A minibinder against phosphoglycolate phosphatase

The starting design is a 94-residue minibinder that sets its strands and neighboring loops against a helix-and-loop patch on phosphoglycolate phosphatase from Legionellales. The structures and changes in binding described here all come from computation, and none has been checked by measurement.

Target: MIDTVIFDFDGVILDSEPLHFEALVQVLNQLGISLDYEEYRTYYLGLSDISVFPKILNDKGVEFSSTQISRWIDLKVTIYNELIERSEQLPMTPDLDWFLISVAKQYEKIGICSGSNRYSILKILEKIHSGRLTPYFKTIVSCEDVTLGKPSPEGYLLTAHRLQSNPKNCLVIEDSEHGVTAAKAGGMLVAGLLTTLNKNQLAHADIIAQDFKELAHLLNTH

Starting binder: MKGVYIIKQKDGTLLLAIKEDKNKFKIYKLSKELSEEIIKFYKEVTGIEVENIELYFVAFIDEKDEKSLLEYIKAYKNGETIDLKVKKEELKEL

Predicted structure:
């Protein structure tokens, strides 16, 4: 019997892919490389920074060293954080607010488990829906709270513990392959949200939904 | 509450690490026989094959569970046999 809902942050609460794309483009522009969104969506979407930079540079015929890759990743992170900092409002995943309100009517125990640092999560929550979503989350587990990030179940198990929940009664909402793996390894039920990846990449989730409206429909039948 | 982790060394033995603070761990070198039992059990429970030099999360434990874990490690092959399957509830499920 589900009594607890745990949200991933990036791609589930924060509509983060447009921000990552913009940060990536700003780095590439400094290298004289252009990348439009259709090209990005087709060939590079969902790749980690350590994978995406070499792939783009190889595809564009640009030589690089591992040291340069590290610098470009650091620069992308800096730019991404500046985009977050300078924005007065940040993009919420479509229908998250409606979904969260619906979930809060049914479930008392609601939390976040994220690979991001705590300060960033809290700051972003202040800039989504004018900060009105923050009170719904009874706990936020961030990268500072754990030794091992996803795909380790450590973060999800800590979140369940802080919510005083049995993992078997937890539903996790995730958009990433590693995140689904982490939640399953923790013995939890997982809904895969297709904001970033395709259905085949999240096939090990228990439920797959394209968006929060579909997810809400599927949960009402369970 | 403390995180418990394992690291498989190149010789096949495990280091068991118990997190004391943000950057501080107590480390215990396990016997080869106990290491093999834990690796097998870990795969049975998690489906994960433990690879060399990789860090793996095992569980969160409290002081009572820590005491039991350390007593088990010391007792293994020192004249007592402990069935790990019986102790699932004490180690908390993954």
């Amino acid at each position: 019997m589900i009594d607890t809902v745990i949200f991933d942050f990036d791609g589930v609460i924060l509509d983060s892919e447009p921000l990552h794309f913009e940060a990536l483009v700003q780095v590439l522009n400094q290298l004289g490389i252009s990348l439009d969104y259709e090209e990005y969506r087709t060939y590079y979407l969902g790749l980690s920074d350590i994978s995406v930079f070499p792939k783009i540079l190889n595809d564009k015929g640009v030589e690089f060293s591992s040291t340069q890759i590290s610098r470009w990743i650091d620069l992308k992170v800096t730019i991404y954080n500046e985009l977050i900092e300078r924005s007065e409002q940040l993009p919420m995943t479509p229908d998250l607010d409606w979904f969260l309100i619906s979930v809060a009517k049914q479930y008392e125990k609601i939390g976040i488990c994220s690979g991001s640092n705590r300060y960033s999560i809290l700051k972003i929550l202040e800039k989504i829906h004018s900060g009105r979503l923050t009170p719904y989350f009874k706990t936020i587990v961030s990268c500072e709270d754990v030794t091992l990030g996803k795909p380790s179940p450590e973060g999800y198990l800590l979140t369940a513990h802080r919510l005083q929940s049995n993992p078997k009664n937890c539903l996790v909402i995730e958009d990433s392959e590693h995140g689904v793996t982490a939640a399953k390894a923790g013995g939890m039920l997982v809904a895969g949200l297709l904001t970033t990846l395709n259905k085949n990449q999240l096939a090990h989730a228990d439920i797959i939904a394209q968006d929060f409206k579909e997810l809400a429909h599927l949960l009402n039948t369970h | 509450m403390k995180g418990v982790y394992i690291i498989k060394q190149k010789d096949g033995t495990l280091l068991l690490a118990i997190k004391e603070d943000k950057n501080k761990f107590k480390i215990y070198k396990l016997s080869k026989e106990l290491s093999e039992e834990i690796i097998k059990f870990y795969k049975e429970v998690t489906g994960i094959e433990v690879e060399n030099i990789e860090l793996y999360f095992v569980a969160f434990i409290d002081e009572k569970d820590e005491k039991s874990l350390l007593e088990y490690i010391k007792a293994y092959k020192n004249g007592e046999t402990i069935d790990l399957k019986v102790k699932k509830e004490e180690l908390k499920e993954l």

Binder Y5 hydrogen bonds to target T147 and E154, packing against both and L148. Binder F57 and F60 lie on target E154 and L157, with F60 also reaching L158. Around them, binder K19 hydrogen bonds to target T147, L55 rests on L148, and M1 on H161. Replacements are always in the binder, and their contact partners are target residues.

We begin with E51->D, in a loop with no lasting target contact. Predicted binding strength holds about steady. The aspartate keeps the charge and also makes no lasting contact, so the starting design stays the best design so far.

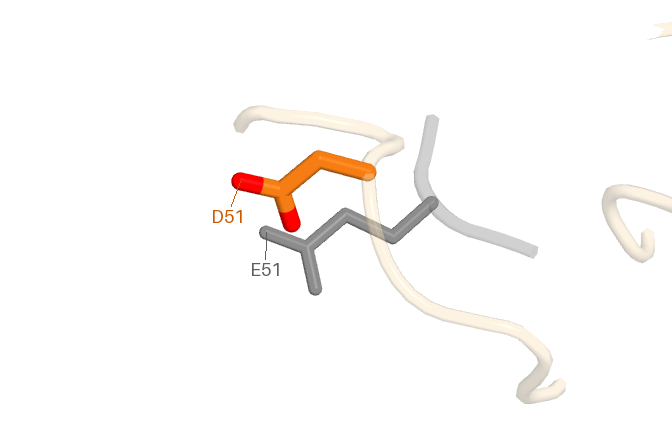
E51->D, with no target residue close enough to draw; close-ups show old side chains in gray, new ones in orange and target residues in blue. The close-ups each come from a single predicted structure, whose polar contacts are dashed; the discussion ignores those that don't recur across predictions.

The next mutant combines Y56->F, E93->P and L94->Q. Y56 grazes L148, while the other two have no steady partner. This form is predicted to grip the target far less tightly, and no reliable pose emerges. Proline could disturb the binder's terminal helix, but the contacts do not explain the loss.

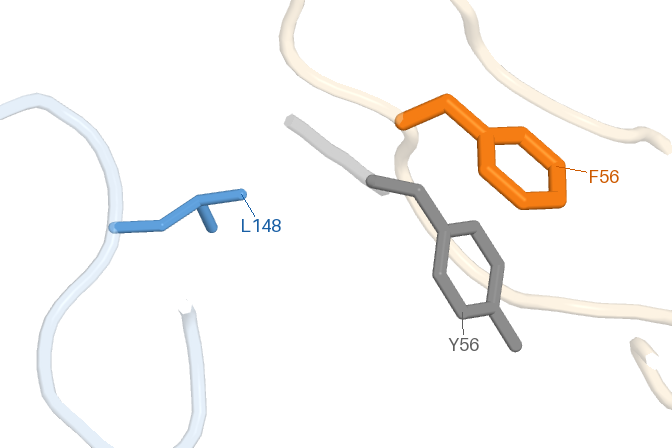
Y56->F beside target L148, with the mutant laid onto the earlier pose.

F57->N changes the strand residue lying on E154 and L157, and comes with L94->N, outside the interface. The computed verdict is strongly unfavorable, and the binder cannot be placed with confidence. A small amide would cover L157 poorly, though position 94 may also contribute.

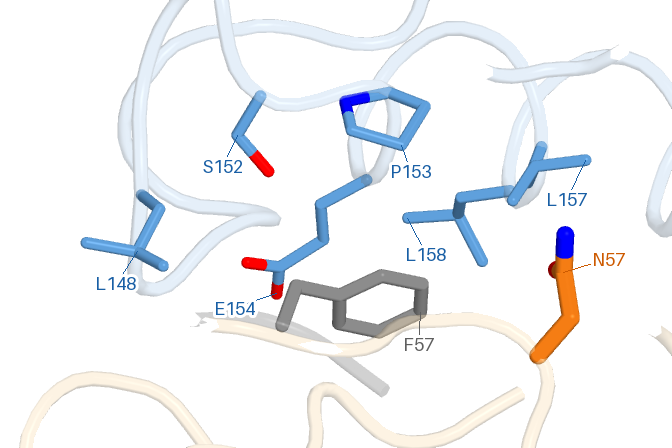
F57->N, overlaid on the earlier pose, near target P153, E154 and L157.

F25->Y, F57->S and L94->F alter a ring that brushes T147, the ring on E154 and L157, and the noncontacting terminus. The prediction comes down to poorer binding, with an uncertain pose. Losing the broad nonpolar face at 57 is a plausible cause, but these replacements cannot be separated.

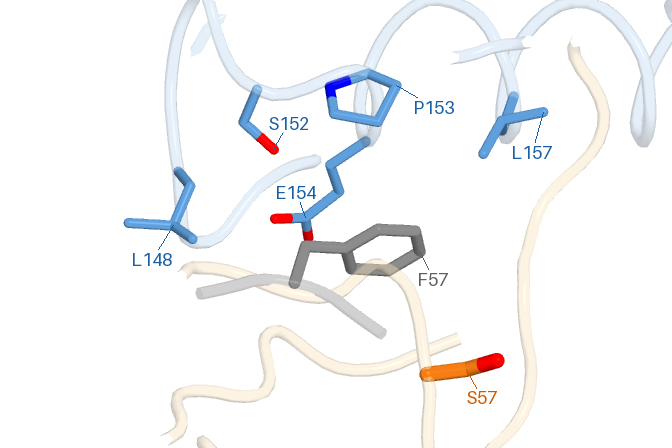
F57->S in the earlier pose, beside target P153, E154 and L157.

F60->Y adds a hydroxyl to the strand residue packed against E154, L157 and L158. For this mutant, predicted binding strength grows. Y60 keeps that packing and hydrogen bonds to the backbone of E154, while binder F57 gains P153 and Y5 loses L148. Tyrosine probably suits this spot because it adds a polar anchor without giving up the ring. This becomes the best design so far.

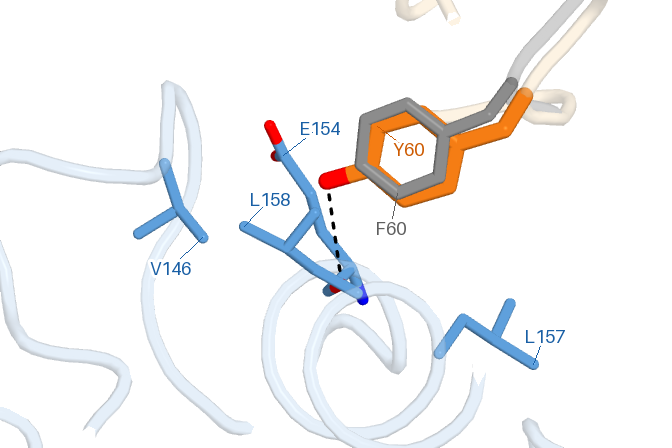
F60->Y among target V146, E154, L157 and L158.

On that background come M1->S, Y60->H and K88->S. M1 rests on H161, Y60 holds its new bond and packing, and K88, in a helix, leans on T147. The modelled grip loosens. The binder sits differently, with S1 just skimming T147 and L148, and H60 and S88 making no steady contact. Shrinking all these side chains probably leaves too little to hold the original pose.

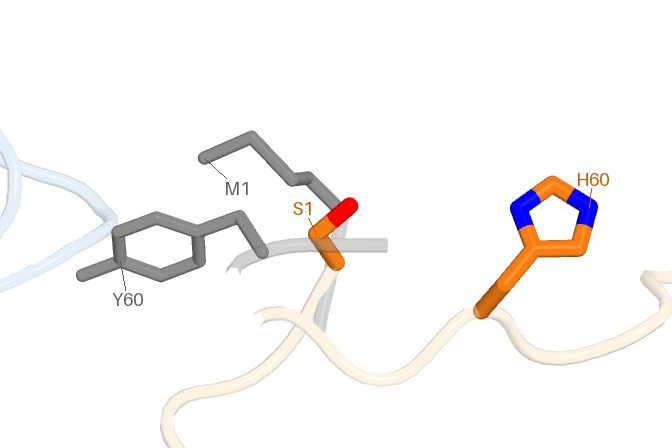
Y60->H and M1->S, with the old binder laid onto the new pose and no target residue near enough to draw.

Y5->W and F57->R replace the tyrosine bonded to T147 and E154 and the ring on P153, E154 and L157. The computed call is unfavorable. In an altered pose, W5 packs on I50 and R57 finds no lasting partner. Tryptophan lacks tyrosine's hydroxyl, and arginine, although it might seem a match for E154, is probably a poor cover for proline and leucine.

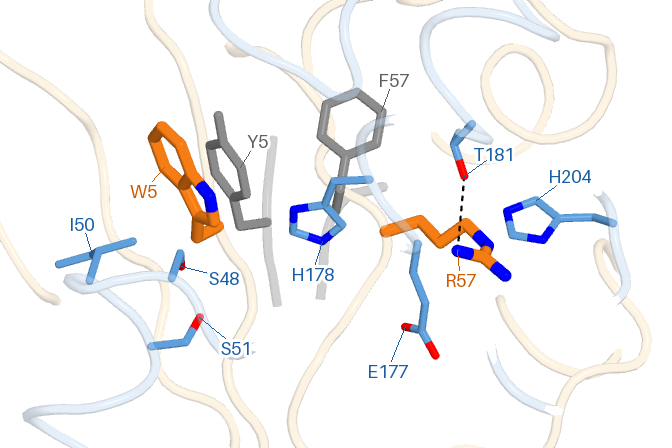
Y5->W and F57->R near target S48, I50 and H178, with the old binder superposed on the new pose.

Y5->E, Y60->W and K85->E change both tyrosines that bond to E154, along with a strand lysine lacking steady contacts. The upshot is much poorer predicted binding, with no trustworthy pose. Glutamate at 5 could be repelled by E154, and tryptophan may fit badly at 60.

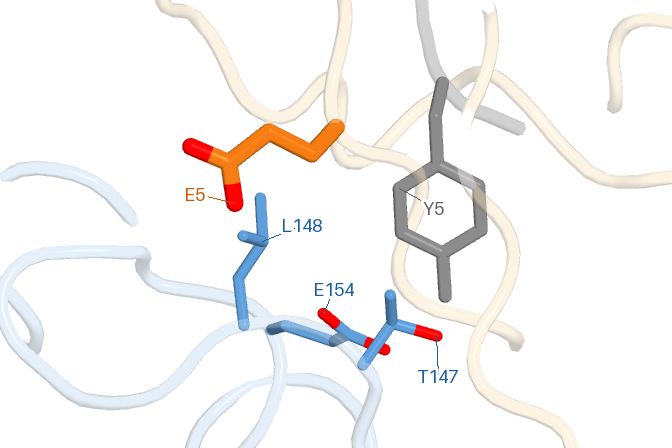
Y5->E against target T147, L148 and E154, overlaid on the earlier pose.

K19->M, F25->L and F57->W involve the lysine bonded to T147, the ring brushing it, and the ring on P153, E154 and L157. Predicted binding strength falls sharply, and the pose is unresolved. Methionine cannot supply lysine's hydrogen bond, and tryptophan may crowd position 57, so staying aromatic there is no guarantee.

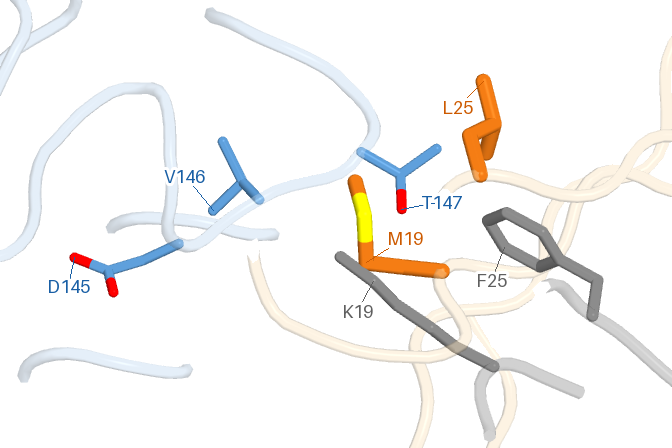
F25->L and K19->M near target D145, V146 and T147, with the mutant placed in the earlier pose.

L55->E and K88->P replace the loop leucine on L148 and the helical lysine on T147. This form is expected to hold the target less tightly. The binder shifts, E55 hydrogen bonds to S48, and P88 has no steady contact. A carboxylate is likely a poor neighbor for L148, and proline may distort the helix.

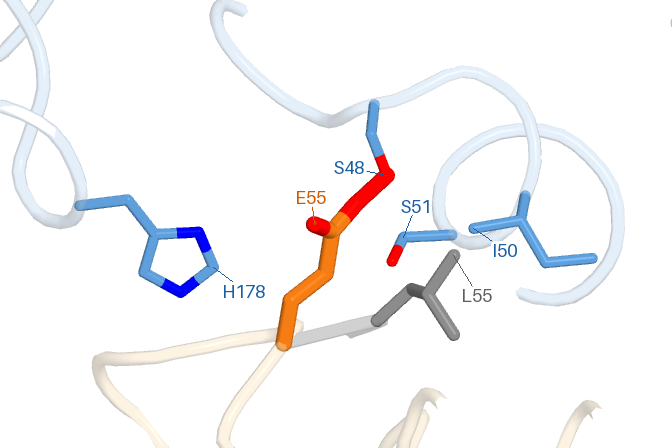
L55->E near target S48, I50, S51 and H178, with the old binder laid onto the new pose.

T13->N and K85->T change strand residues with no lasting target contact. The computed call is favorable. Neither new side chain engages the target, though binder Y5 regains its packing on L148. The effect may be indirect, and the contacts do not reveal which replacement matters. Both are carried into the new best design so far.

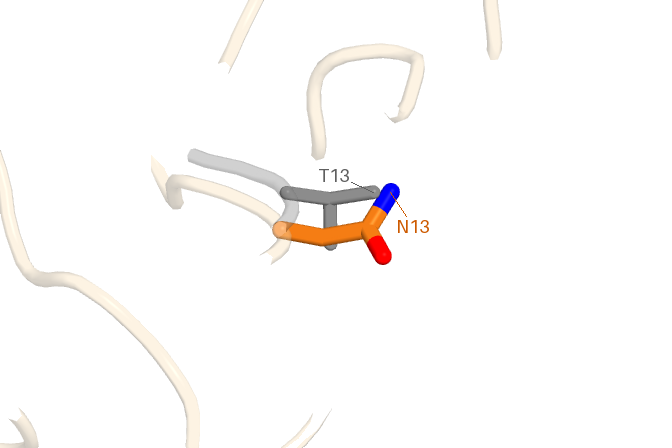
T13->N, with no target residue within drawing distance.

Y72->R changes a helix position without a steady target partner. On balance, predicted binding is about the same. The arginine also stays out of the interface, which probably explains the tolerance, and Y72 is retained.

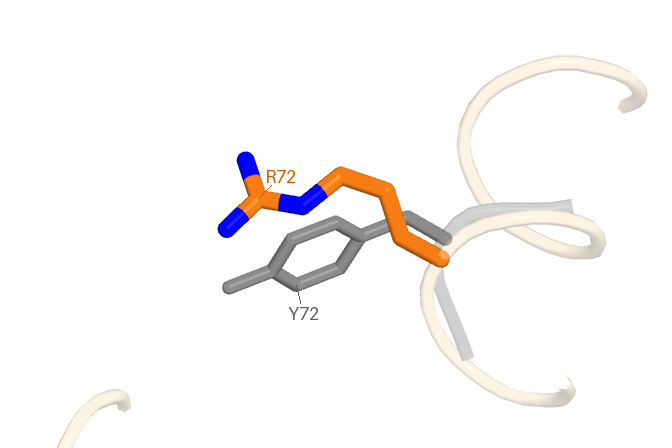
Y72->R, with no target residue near enough to show.

Y5->M and Y60->L replace the tyrosine on T147, L148 and E154 and the one on E154, L157 and L158. Modelled binding strength drops steeply. The pose changes, putting M5 on I50 and leaving L60 without a steady partner. Hydrophobic bulk alone seems unable to substitute for these rings and their hydroxyls.

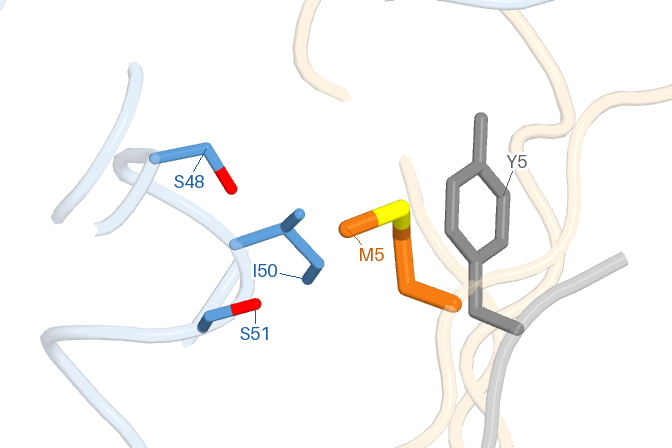
Y5->M beside target S48, I50 and S51, with the old binder overlaid on the new pose.

F25->Y now appears with Y76->S and I82->V. F25 by this point packs on T147, while the other two are loop residues without steady contacts. This form is predicted to grip more tightly. Y25 keeps the packing and hydrogen bonds to T147, as binder K19 loses its own bond there. A ring bearing a hydroxyl plausibly suits threonine's part polar, part nonpolar side chain. Still, F25->Y is never tested alone, and earlier it accompanied F57->S and L94->F in a predicted loss. All three replacements join the best design so far.

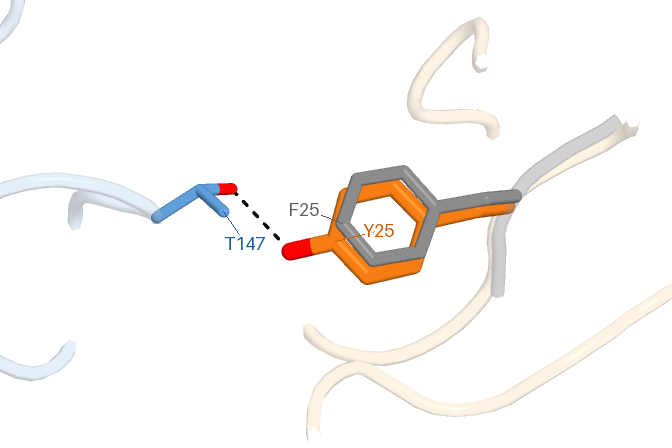
F25->Y next to target T147.

L55->Y puts a ring in place of the loop leucine resting on L148. The computed verdict is strongly unfavorable. Y55 still packs on L148, so the contacts do not account for the loss. Taken with the glutamate mutant, this suggests that the spot prefers a compact nonpolar side chain.

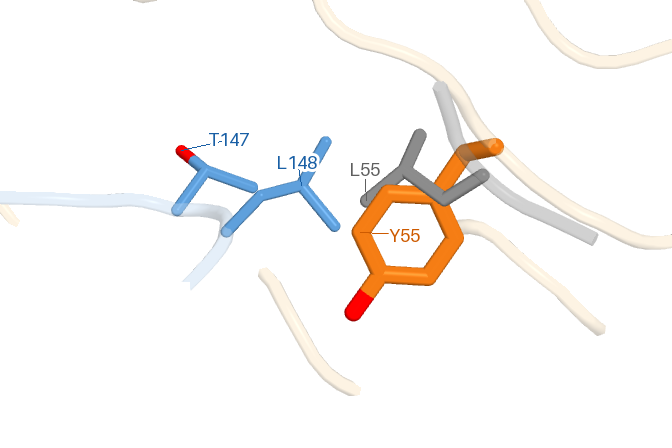
L55->Y beside target T147 and L148.

Y5->K, K19->Y and F57->N alter the tyrosine bonded to T147 and E154, a lysine now only grazing D145, V146 and T147, and the ring on P153, E154 and L157. The net prediction is far poorer binding, without a dependable pose. Any attraction between K5 and E154 apparently cannot offset the other changes, including the lost ring packing.

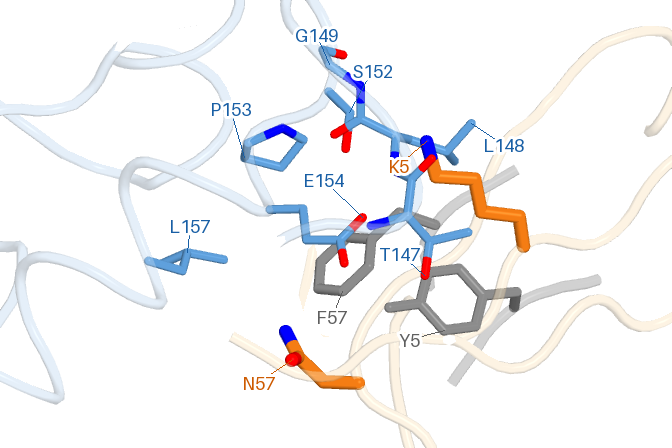
Y5->K and F57->N in the earlier pose, near target T147, L148, P153, E154 and L157.

M1->Q and Y5->T replace the methionine now lying on L158 and H161 and the tyrosine bridging T147 and E154. Predicted binding strength shrinks greatly. In a different pose, Q1 brushes T147 and L148, and T5 packs on I50. Threonine keeps a hydroxyl but probably lacks the reach to bridge the original partners.

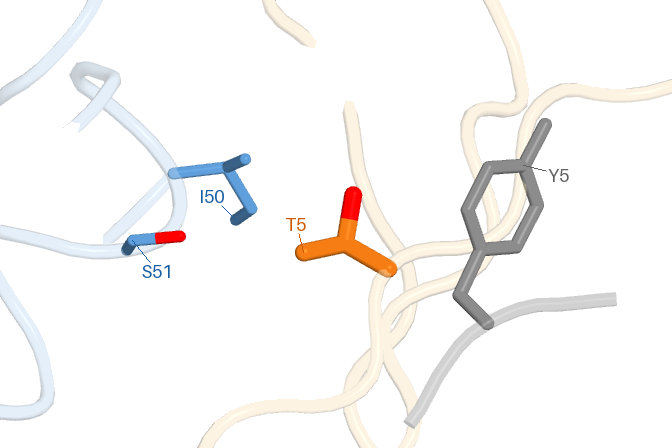
Y5->T near target I50 and S51, with the old binder laid onto the new pose.

The best design overall carries T13->N, F25->Y, F60->Y, Y76->S, I82->V and K85->T. It is predicted to bind far better than the starting design, and its interface is modelled with confidence.

Final binder: MKGVYIIKQKDGNLLLAIKEDKNKYKIYKLSKELSEEIIKFYKEVTGIEVENIELYFVAYIDEKDEKSLLEYIKASKNGETVDLTVKKEELKEL

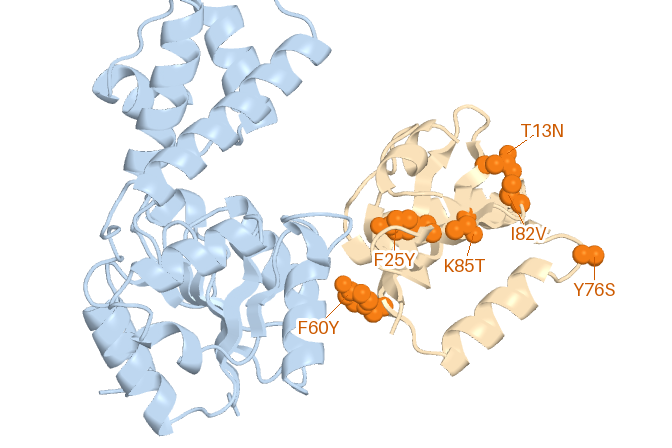
The final complex, with the target pale blue, the binder pale orange and side chains that differ from the start as orange spheres.

For this target, the predictions favor aromatic packing combined with hydrogen bonds to T147 and E154. Binder Y5 bridges those two residues, Y25 packs on and bonds to T147, and Y60 bonds to the E154 backbone while covering L157 and L158. Of these, only the benefit of tyrosine at 60 is shown by a single replacement. Phenylalanine is favored at binder 57, over target P153, E154 and L157. Around this core, the preferred binder has L55 on L148, M1 on L158 and H161, and K88 packing on T147 and bonding to its backbone.

The predictions argue against tyrosine at 55. They also discourage giving up Y5, F57 or Y60 for smaller, charged or aliphatic side chains, or for tryptophan, although that evidence comes from combined replacements. New contacts with target S48 or I50 are no compensation, since they appear only in shifted poses with weaker predicted binding.